Changing a minibinder against a Modestobacter cupin-like protein

The starting design is a helical minibinder of 91 residues. It lays its third and fourth helices against a surface made mostly of strands and loops, with a little extra contact from its second helix. The target is a ChrR cupin-like domain-containing protein from Modestobacter sp. DSM 44400, possibly just one domain of it.

Target sequence: MDPDERIPYRGEQPYGVSDDLVVLGALDIDASDERLWVSQARDVTFRPLLLSVSQGYFVNILRVRRSGILSRHRHAGPVHALTLRGRWHYLEHDWWAEEGGYSFEPPGDIHTLEVPDGVEEMTTLFHVTGAYI

Starting binder sequence: HKEEATEEDLQKLEEELIELAKNGSAEEIDKAITEFFNKYSVSDLEELNEMAKRMFELAMEAIENEEDYEVQPKFFMIHPMLGYIKVQLQQ

Backbone model:
Amino acid sequence: MDPDERIPYRGEQPYGVSDDLVVLGALDIDASDERLWVSQARDVTFRPLLLSVSQGYFVNILRVRRSGILSRHRHAGPVHALTLRGRWHYLEHDWWAEEGGYSFEPPGDIHTLEVPDGVEEMTTLFHVTGAYI
Amino acid sequence: HKEEATEEDLQKLEEELIELAKNGSAEEIDKAITEFFNKYSVSDLEELNEMAKRMFELAMEAIENEEDYEVQPKFFMIHPMLGYIKVQLQQ
Repeated sequence: MDPDERIPYRGEQPYGVSDDLVVLGALDIDASDERLWVSQARDVTFRPLLLSVSQGYFVNILRVRRSGILSRHRHAGPVHALTLRGRWHYLEHDWWAEEGGYSFEPPGDIHTLEVPDGVEEMTTLFHVTGAYI
Repeated sequence: HKEEATEEDLQKLEEELIELAKNGSAEEIDKAITEFFNKYSVSDLEELNEMAKRMFELAMEAIENEEDYEVQPKFFMIHPMLGYIKVQLQQ
């Protein structure tokens, strides 16, 4: 291997390639500008990172500063979650999402999201796919 | 070169989006939102956020009624779309 051959692809890009997105420091949630957060409900905000309607997915960071039942919903496609702070679970399942954990939800179930008492803040990155079927 | 949306324009958009969530398709929802924000500027970002919140509440109501599990995902499509647009308009 010649260490000096750092040659990027120089050919034509495939048709229909979307622009890249880079959000530096996205996981440093304490440093983020509050204008990036959208109110969902009392003490519940989300920060959009990515929306692709044509490809049917979005990425939001949810920030919850209260306990209790936050939502009940059905996802048409799979959901990936990375819990950044706190903990949460669905009433319908025995597992818990813990800080630093990754969870995967296959499509179709109705889920009831609860943040338990004693959690001052829960922050989770949700990557929702198959949102439009 | 875009017109500023009036309160009446925003109310008409919301009524259209609710109808499309109940009886339309995801493609029709995307088209309605895209056409509106291509045509209008929106300065009232607080009202846009309130519209997004109402879509979330409608999504909760749809599942509680157990009448149509296809309706709730459409409200959950609209809710993050409006939130994303609010953030984009702040830039």

The binder's fourth helix does much of the touching, running from target Arg74 and His73, past Phe58 and Phe46, to Pro48 and Leu36. The third helix lies alongside, meeting target Ser39, Gln40, Ser71 and Arg72. Every structure and every effect on binding here comes from computation, not measurement. Each candidate changes one or two binder residues in the parent, meaning the best design so far, and is compared with it.

1. Q: Binder Gly83, in the fourth helix, only grazes target Val38, Phe46 and Pro48. What happens on changing glycine 83 to alanine? A: The candidate is predicted to bind far more weakly, and no reliable placement on the target emerges. The helix probably lies so close here that even a methyl group is in the way.

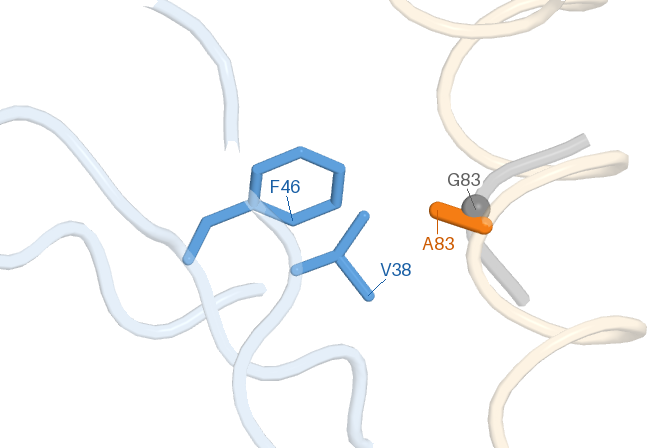
Glycine 83 to alanine beside target Val38 and Phe46, with the old side chain in gray, the new in orange and target residues in blue. Here and below, any dashes link polar atoms that lie close in one sampled model; the text follows the consensus of the predictions, so the two can differ.

2. Q: Binder Phe56, in the third helix, rests against target Gln40. How does phenylalanine 56 to tyrosine fare? A: It underperforms in silico. Tyr56 adds a hydrogen bond to Gln40, but binder Met60 loses touch with target Arg72. The new bond may not repay the cost of fitting a hydroxyl into this spot.

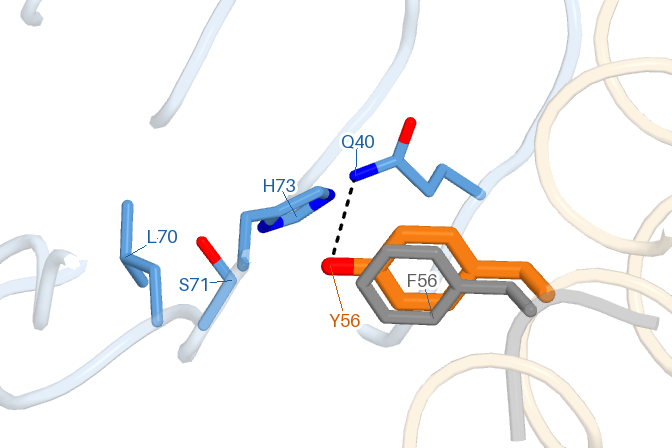
Phenylalanine 56 to tyrosine, with target Gln40, Leu70, Ser71 and His73.

3. Q: Binder Lys53, in the third helix, leans on target Ser39 and Gln40, and Pro80, in the fourth, on Phe58. What about lysine 53 to glutamate with proline 80 to glutamine? A: This candidate is predicted to bind more tightly and becomes the parent. Glu53 hydrogen-bonds to Ser39, while Gln80 keeps Phe58 and hydrogen-bonds to target Tyr132. Binder Phe76 also reaches Phe58. The new bonds could help, as could removing a proline from a helix, but neither change can be credited alone.

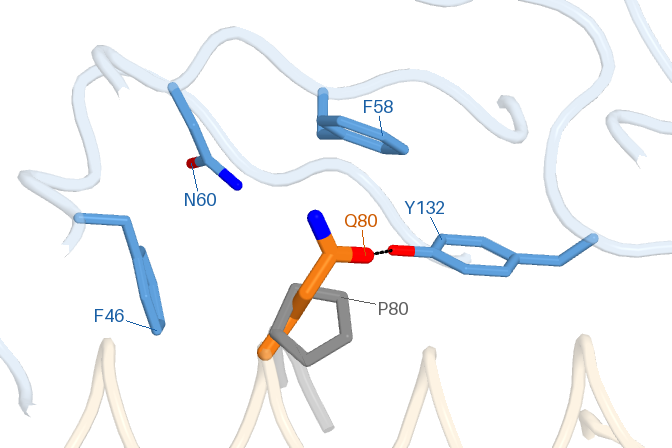
Proline 80 to glutamine, with target Phe46, Phe58, Asn60 and Tyr132.

4. Q: Binder Asn49 hydrogen-bonds to the backbone of target Ser39, and Phe76 sits against Phe58 and His73. What follows from asparagine 49 to arginine plus phenylalanine 76 to tyrosine? A: The pair is computed to be unfavorable. Tyr76 keeps the same neighbors, but Arg49 touches Ser39 without the bond, and binder Lys86, Val87 and Gln90 all lose contacts. A short amide may suit this strand edge better, though the added hydroxyl could also be responsible.

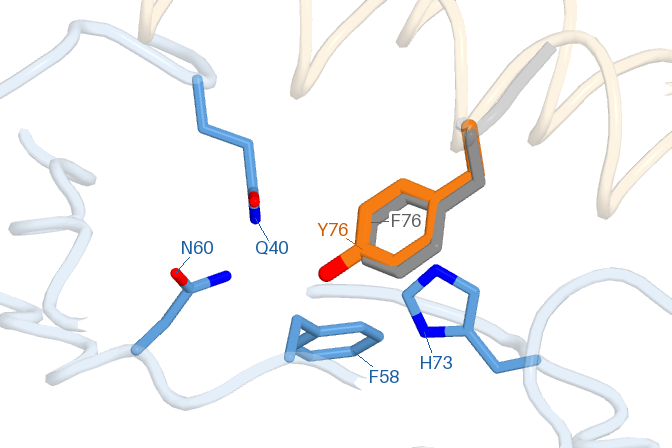
Phenylalanine 76 to tyrosine, with target Gln40, Phe58, Asn60 and His73.

5. Q: Binder Glu53 bonds to target Ser39, and Ile63, further along the third helix, touches Arg72. How do glutamate 53 to glutamine and isoleucine 63 to phenylalanine do together? A: They outperform the parent in silico, and both are carried forward. Gln53 spreads across target Ser39, Gln40 and Ala41, while Phe63 covers Arg72 and Ile110. The broader contact seems to outweigh the loss of polar links, including the Ser39 bond and a salt bridge from binder Glu64 to Arg72.

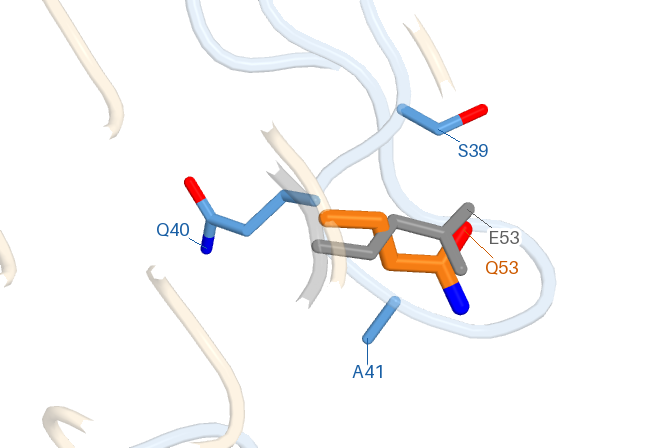
Glutamate 53 to glutamine, with target Ser39, Gln40 and Ala41.

6. Q: Binder Asp30, in the second helix, meets target Val53, and Tyr84, in the fourth, lies over Pro48 and Leu51. What comes of aspartate 30 to alanine with tyrosine 84 to phenylalanine? A: Predicted binding is much weaker. Ala30 hardly reaches Val53, while Phe84 keeps both partners. Such modest differences in contact do not explain so large a drop.

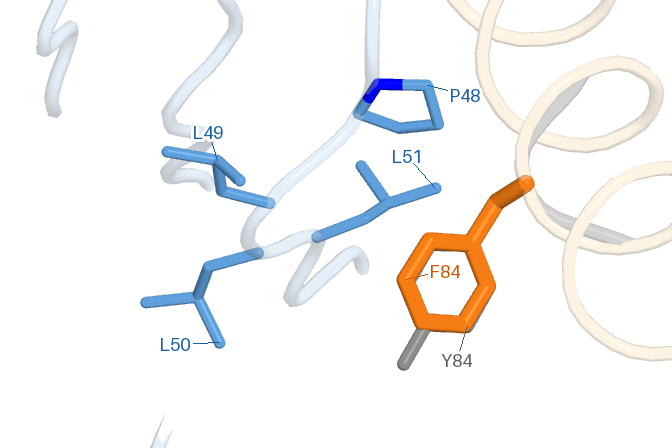
Tyrosine 84 to phenylalanine, with target Pro48, Leu49, Leu50 and Leu51.

7. Q: Binder Met60 touches target Ser71, and Lys86 hydrogen-bonds to the backbone of Arg35 and Trp37. What if we change methionine 60 to leucine and lysine 86 to leucine? A: The candidate underperforms in silico. Leu60 meets target Gln40 instead, and Leu86 merely brushes Val38. Leucine has no side-chain donor for backbone carbonyls, so the vanished lysine bonds are a plausible cause, although the other change may contribute.

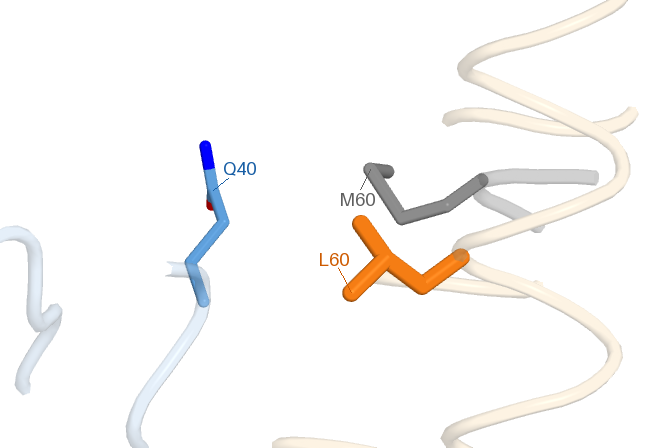
Methionine 60 to leucine beside target Gln40, with the old binder overlaid on the new pose.

8. Q: Binder Pro73, early in the fourth helix, makes only glancing contact with target Tyr132. What does proline 73 to glutamate do? A: The change is computed to be favorable, giving a new parent. Glu73 lies against Tyr132 and hydrogen-bonds to its backbone, and binder Gln72 regains a bond to the backbone of target Arg74. The longer, polar side chain appears to secure a loop that proline could scarcely reach.

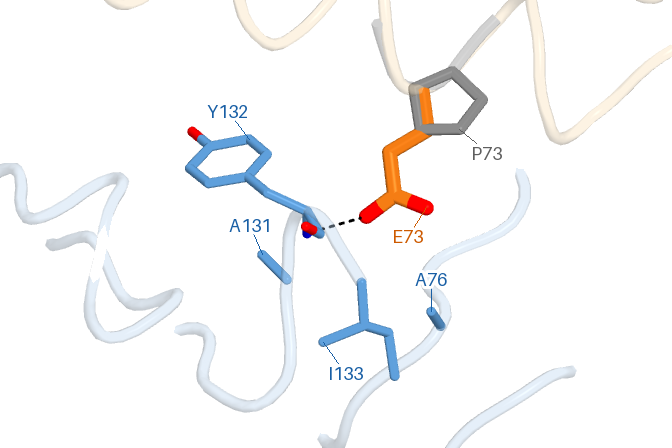
Proline 73 to glutamate, with target Ala76, Ala131, Tyr132 and Ile133.

9. Q: Binder Phe56 rests on target Gln40, and Val87 contacts Leu36 and Pro48. How does phenylalanine 56 to methionine fare with valine 87 to alanine? A: The result is predicted to bind more weakly. Met56 turns to target Val38 and Phe46, Ala87 loses Leu36, and binder Asn49 and Gln53 let go of Ser39. Trimming the valine and dislodging the third helix from Ser39 could each carry a cost.

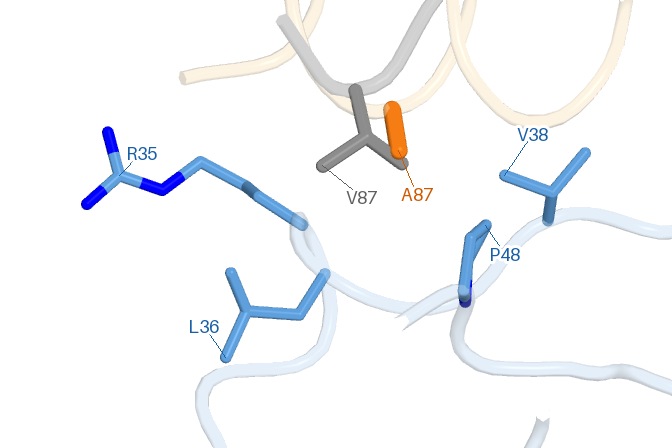
Valine 87 to alanine, with target Arg35, Leu36, Val38 and Pro48.

10. Q: Binder His79, midway along the fourth helix, sits against target Gln40 and Phe46. What is the effect of histidine 79 to methionine? A: It is computed to be strongly unfavorable. Met79 only skims Phe46, the binder shifts on the target, and Asn49 and Gln53 lose target Ser39. Histidine's flat, polar ring probably seats the helix between an amide and an aromatic group in a way a flexible chain cannot.

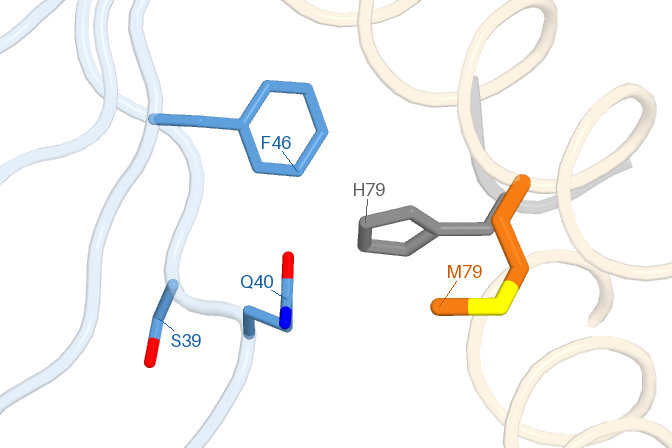
Histidine 79 to methionine, with target Ser39, Gln40 and Phe46.

11. Q: Binder Glu73 holds the backbone of target Tyr132, while the terminal Gln91 just grazes Leu36. What about glutamate 73 to lysine with glutamine 91 to tyrosine? A: This pair underperforms in silico. Lys73 touches target Ala131 and Tyr132 and bonds to the Ile133 backbone instead, and Tyr91 settles on Leu36. Binder Phe76 loses target His73. That loss or the charge reversal may matter, but the contacts give no clear answer.

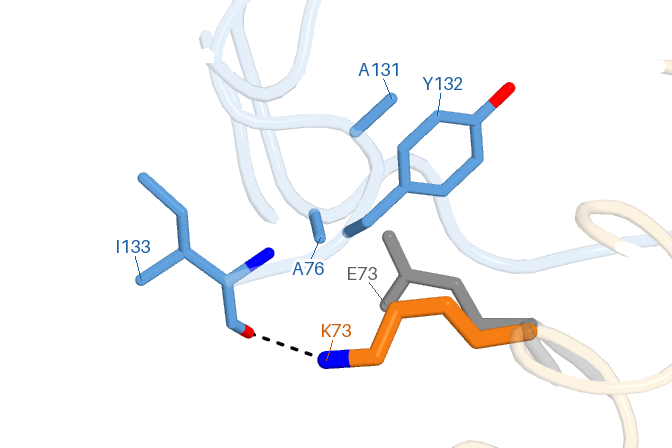
Glutamate 73 to lysine, with target Ala76, Ala131, Tyr132 and Ile133.

12. Q: Binder Met81 covers target Leu51 and Val53, and Gln90 touches Arg35. What happens with methionine 81 to tyrosine and glutamine 90 to arginine? A: Predicted binding is about the same, so the parent stays. Tyr81 covers the same hydrophobic pair. Arg90 adds contact with target Leu36 and bonds to Arg35 through its own backbone. Both positions may tolerate larger residues, unless the effects cancel.

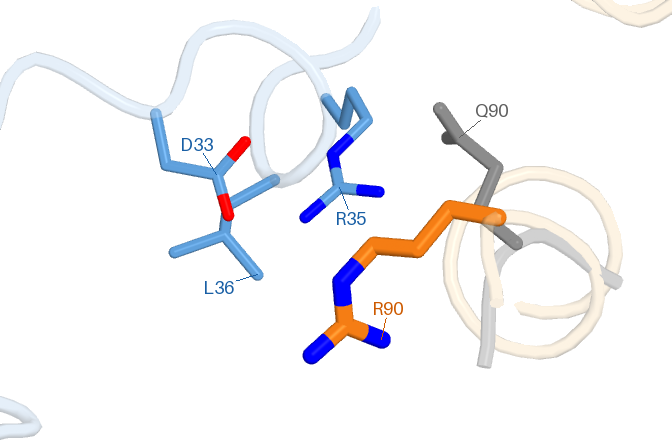
Glutamine 90 to arginine, with target Asp33, Arg35 and Leu36.

13. Q: Binder Phe56 meets target Gln40, and Tyr69, in the fourth helix, lies against Arg74. How do phenylalanine 56 to leucine and tyrosine 69 to glutamate fare? A: They underperform by a wide margin in silico. Leu56 still touches Gln40 and Glu69 forms a salt bridge with Arg74, but binder Gln53 loses target Ser39 and Ala41, and Met60 loses Ser71. An exposed charge pair may be poor compensation for giving up two aromatic rings.

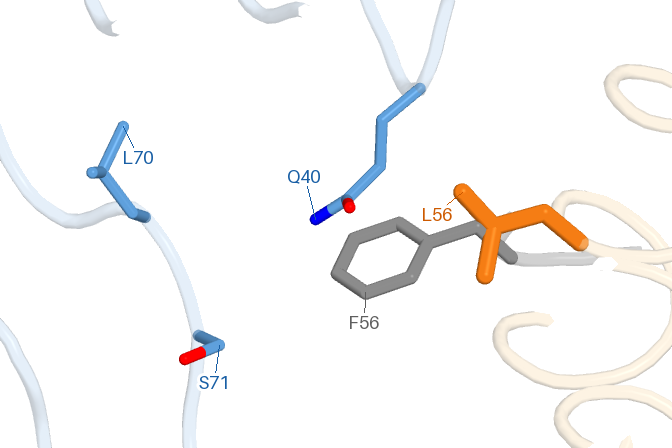
Phenylalanine 56 to leucine, with target Gln40, Leu70 and Ser71.

14. Q: Binder Gln80 touches target Phe58 and now hydrogen-bonds to both Asn60 and Tyr132, while Val87 meets Leu36 and Pro48. What follows from glutamine 80 to arginine with valine 87 to threonine? A: The candidate is predicted to bind more weakly. Arg80 keeps Phe58 but neither bond, and binder Glu73 also loses Tyr132. Thr87 retains its neighbors. Arginine may be too long for this site, and threonine brings a hydroxyl to a hydrophobic patch.

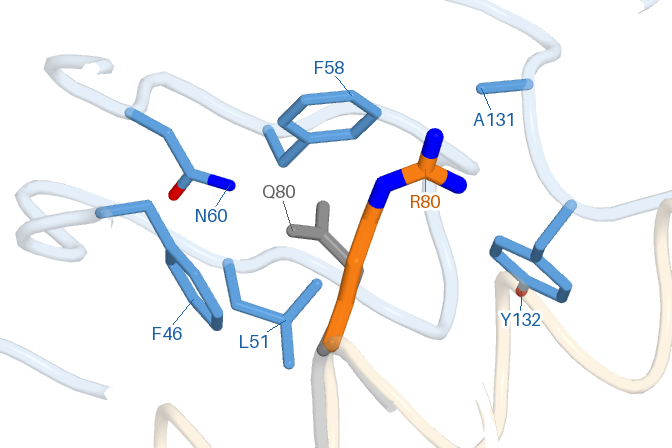
Glutamine 80 to arginine, with target Phe46, Leu51, Phe58, Asn60, Ala131 and Tyr132.

15. Q: Binder Phe63 lies across target Arg72 and Ile110. What does phenylalanine 63 to leucine do? A: The change is computed to be roughly neutral and is not kept. Leu63 reaches the same partners, suggesting that this spot needs hydrophobic reach but not necessarily a ring.

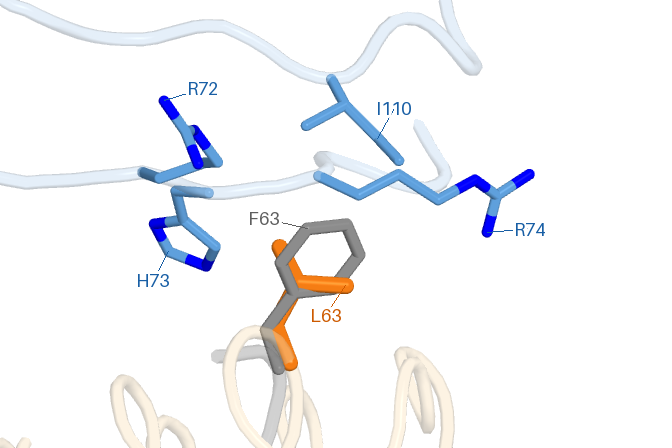
Phenylalanine 63 to leucine, with target Arg72, His73, Arg74 and Ile110.

16. Q: Binder Gln53 spans target Ser39, Gln40 and Ala41. How does glutamine 53 to tyrosine compare? A: It performs about as well in silico, and the parent stands. Tyr53 covers the same stretch. Binder His79 gains a hydrogen bond to Gln40, while Phe76 loses target His73. Covering this strand may matter more than which side chain does it.

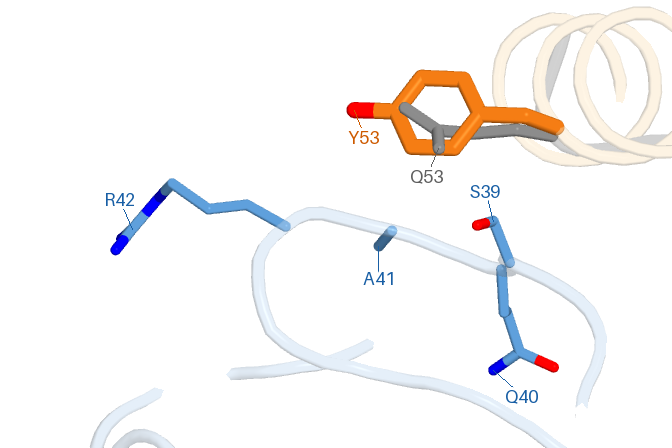
Glutamine 53 to tyrosine, with target Ser39, Gln40, Ala41 and Arg42.

17. Q: Binder Gly83 still has only faint contact with target Val38, Phe46 and Pro48. What comes of glycine 83 to tryptophan? A: Far weaker binding is predicted. Trp83 presses against target Val38, Gln40 and Phe46, but binder Asn49 loses Ser39 and Gln53 loses Gln40. Taken with the alanine result, this suggests that a side chain here, small or large, disrupts the close fit.

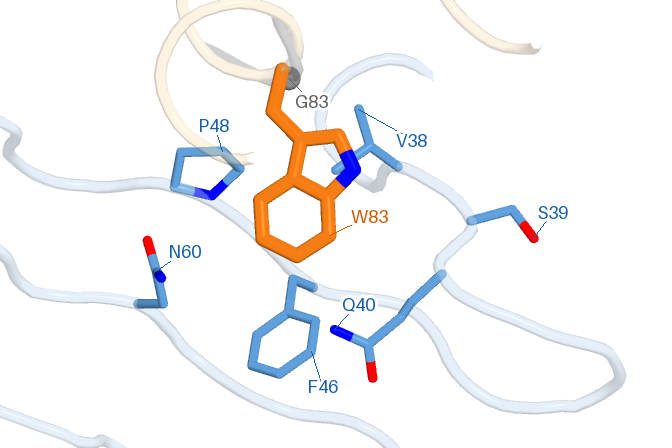
Glycine 83 to tryptophan, with target Val38, Ser39, Gln40, Phe46, Pro48 and Asn60.

18. Q: Binder Gln80 rests on target Phe58 and links Asn60 with Tyr132. What is the effect of glutamine 80 to serine? A: It is computed to be unfavorable. Ser80 keeps a hydrogen bond to Tyr132 but reaches neither Phe58 nor Asn60. Glutamine seems to have both the length and the bonding groups to serve all these partners, which neither serine nor arginine manages.

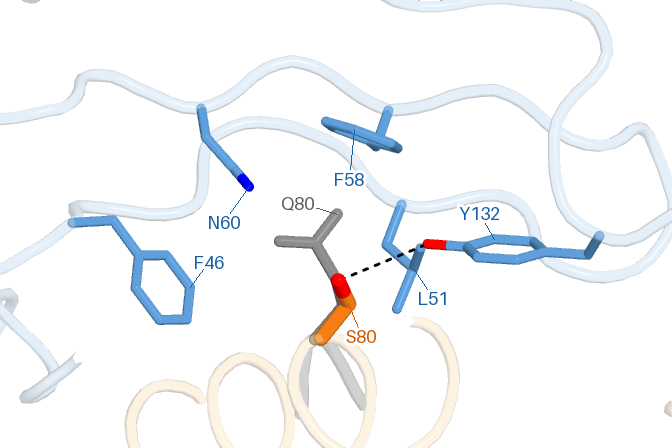
Glutamine 80 to serine, with target Phe46, Leu51, Phe58, Asn60 and Tyr132.

19. Q: Binder Phe76 contacts target Phe58 and His73, and Lys86 bonds to the backbone of Arg35 and Trp37. How does phenylalanine 76 to tryptophan fare with lysine 86 to arginine? A: The candidate is predicted to bind much more weakly. Arg86 preserves the backbone bonds, but Trp76 loses Phe58 and binder Gln53 loses target Ser39. A poor fit for the larger ring is the likelier cause, though it was not tried alone.

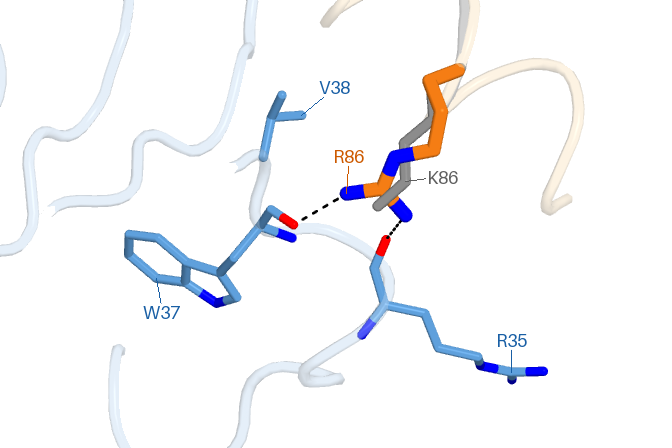
Lysine 86 to arginine, with target Arg35, Trp37 and Val38.

The best design overall is candidate 8. It differs from the start by lysine 53 to glutamine, isoleucine 63 to phenylalanine, proline 73 to glutamate and proline 80 to glutamine. It far outperforms the starting design in silico, and its interface is predicted with confidence.

Final binder sequence: HKEEATEEDLQKLEEELIELAKNGSAEEIDKAITEFFNKYSVSDLEELNEMAQRMFELAMEAFENEEDYEVQEKFFMIHQMLGYIKVQLQQ

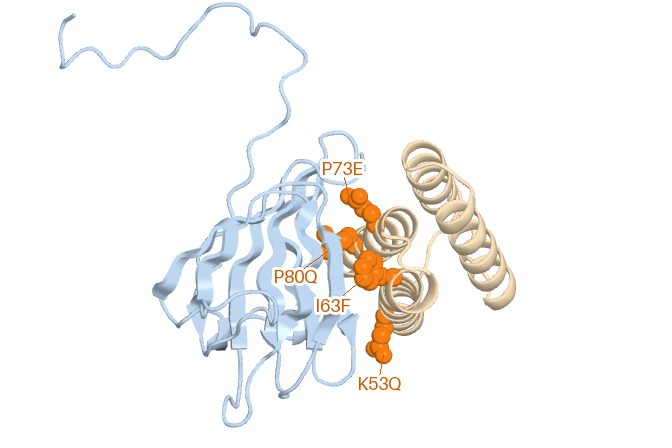
The whole final complex, with the target in pale blue, the binder in pale orange and the side chains that differ from the start as orange spheres.

So what does this target want? The predictions favor a close-fitting fourth helix, with glycine at binder position 83 and histidine at 79, against target Gln40 and Phe46. They favor glutamine at 80, reaching target Phe58, Asn60 and Tyr132, and glutamate at 73, holding the Tyr132 backbone. In the third helix, phenylalanine is preferred at 56, while 53 accepts glutamine or tyrosine and 63 accepts phenylalanine or leucine.

The evidence is less direct for residues changed only in pairs, but it favors keeping binder Asn49 and Lys86 bonded to the target's backbone, and keeping Asp30, Met60, Tyr69, Phe76, Tyr84 and Val87 against their partners. Binder positions 81 and 90 look more forgiving.

The predictions argue against adding a side chain at 83, putting methionine at 79, or shortening 80 to serine. They also warn against changes that pull the third helix off target Ser39, a feature of several candidates computed to bind more weakly. A new hydrogen bond or salt bridge is not enough when the surrounding fit suffers.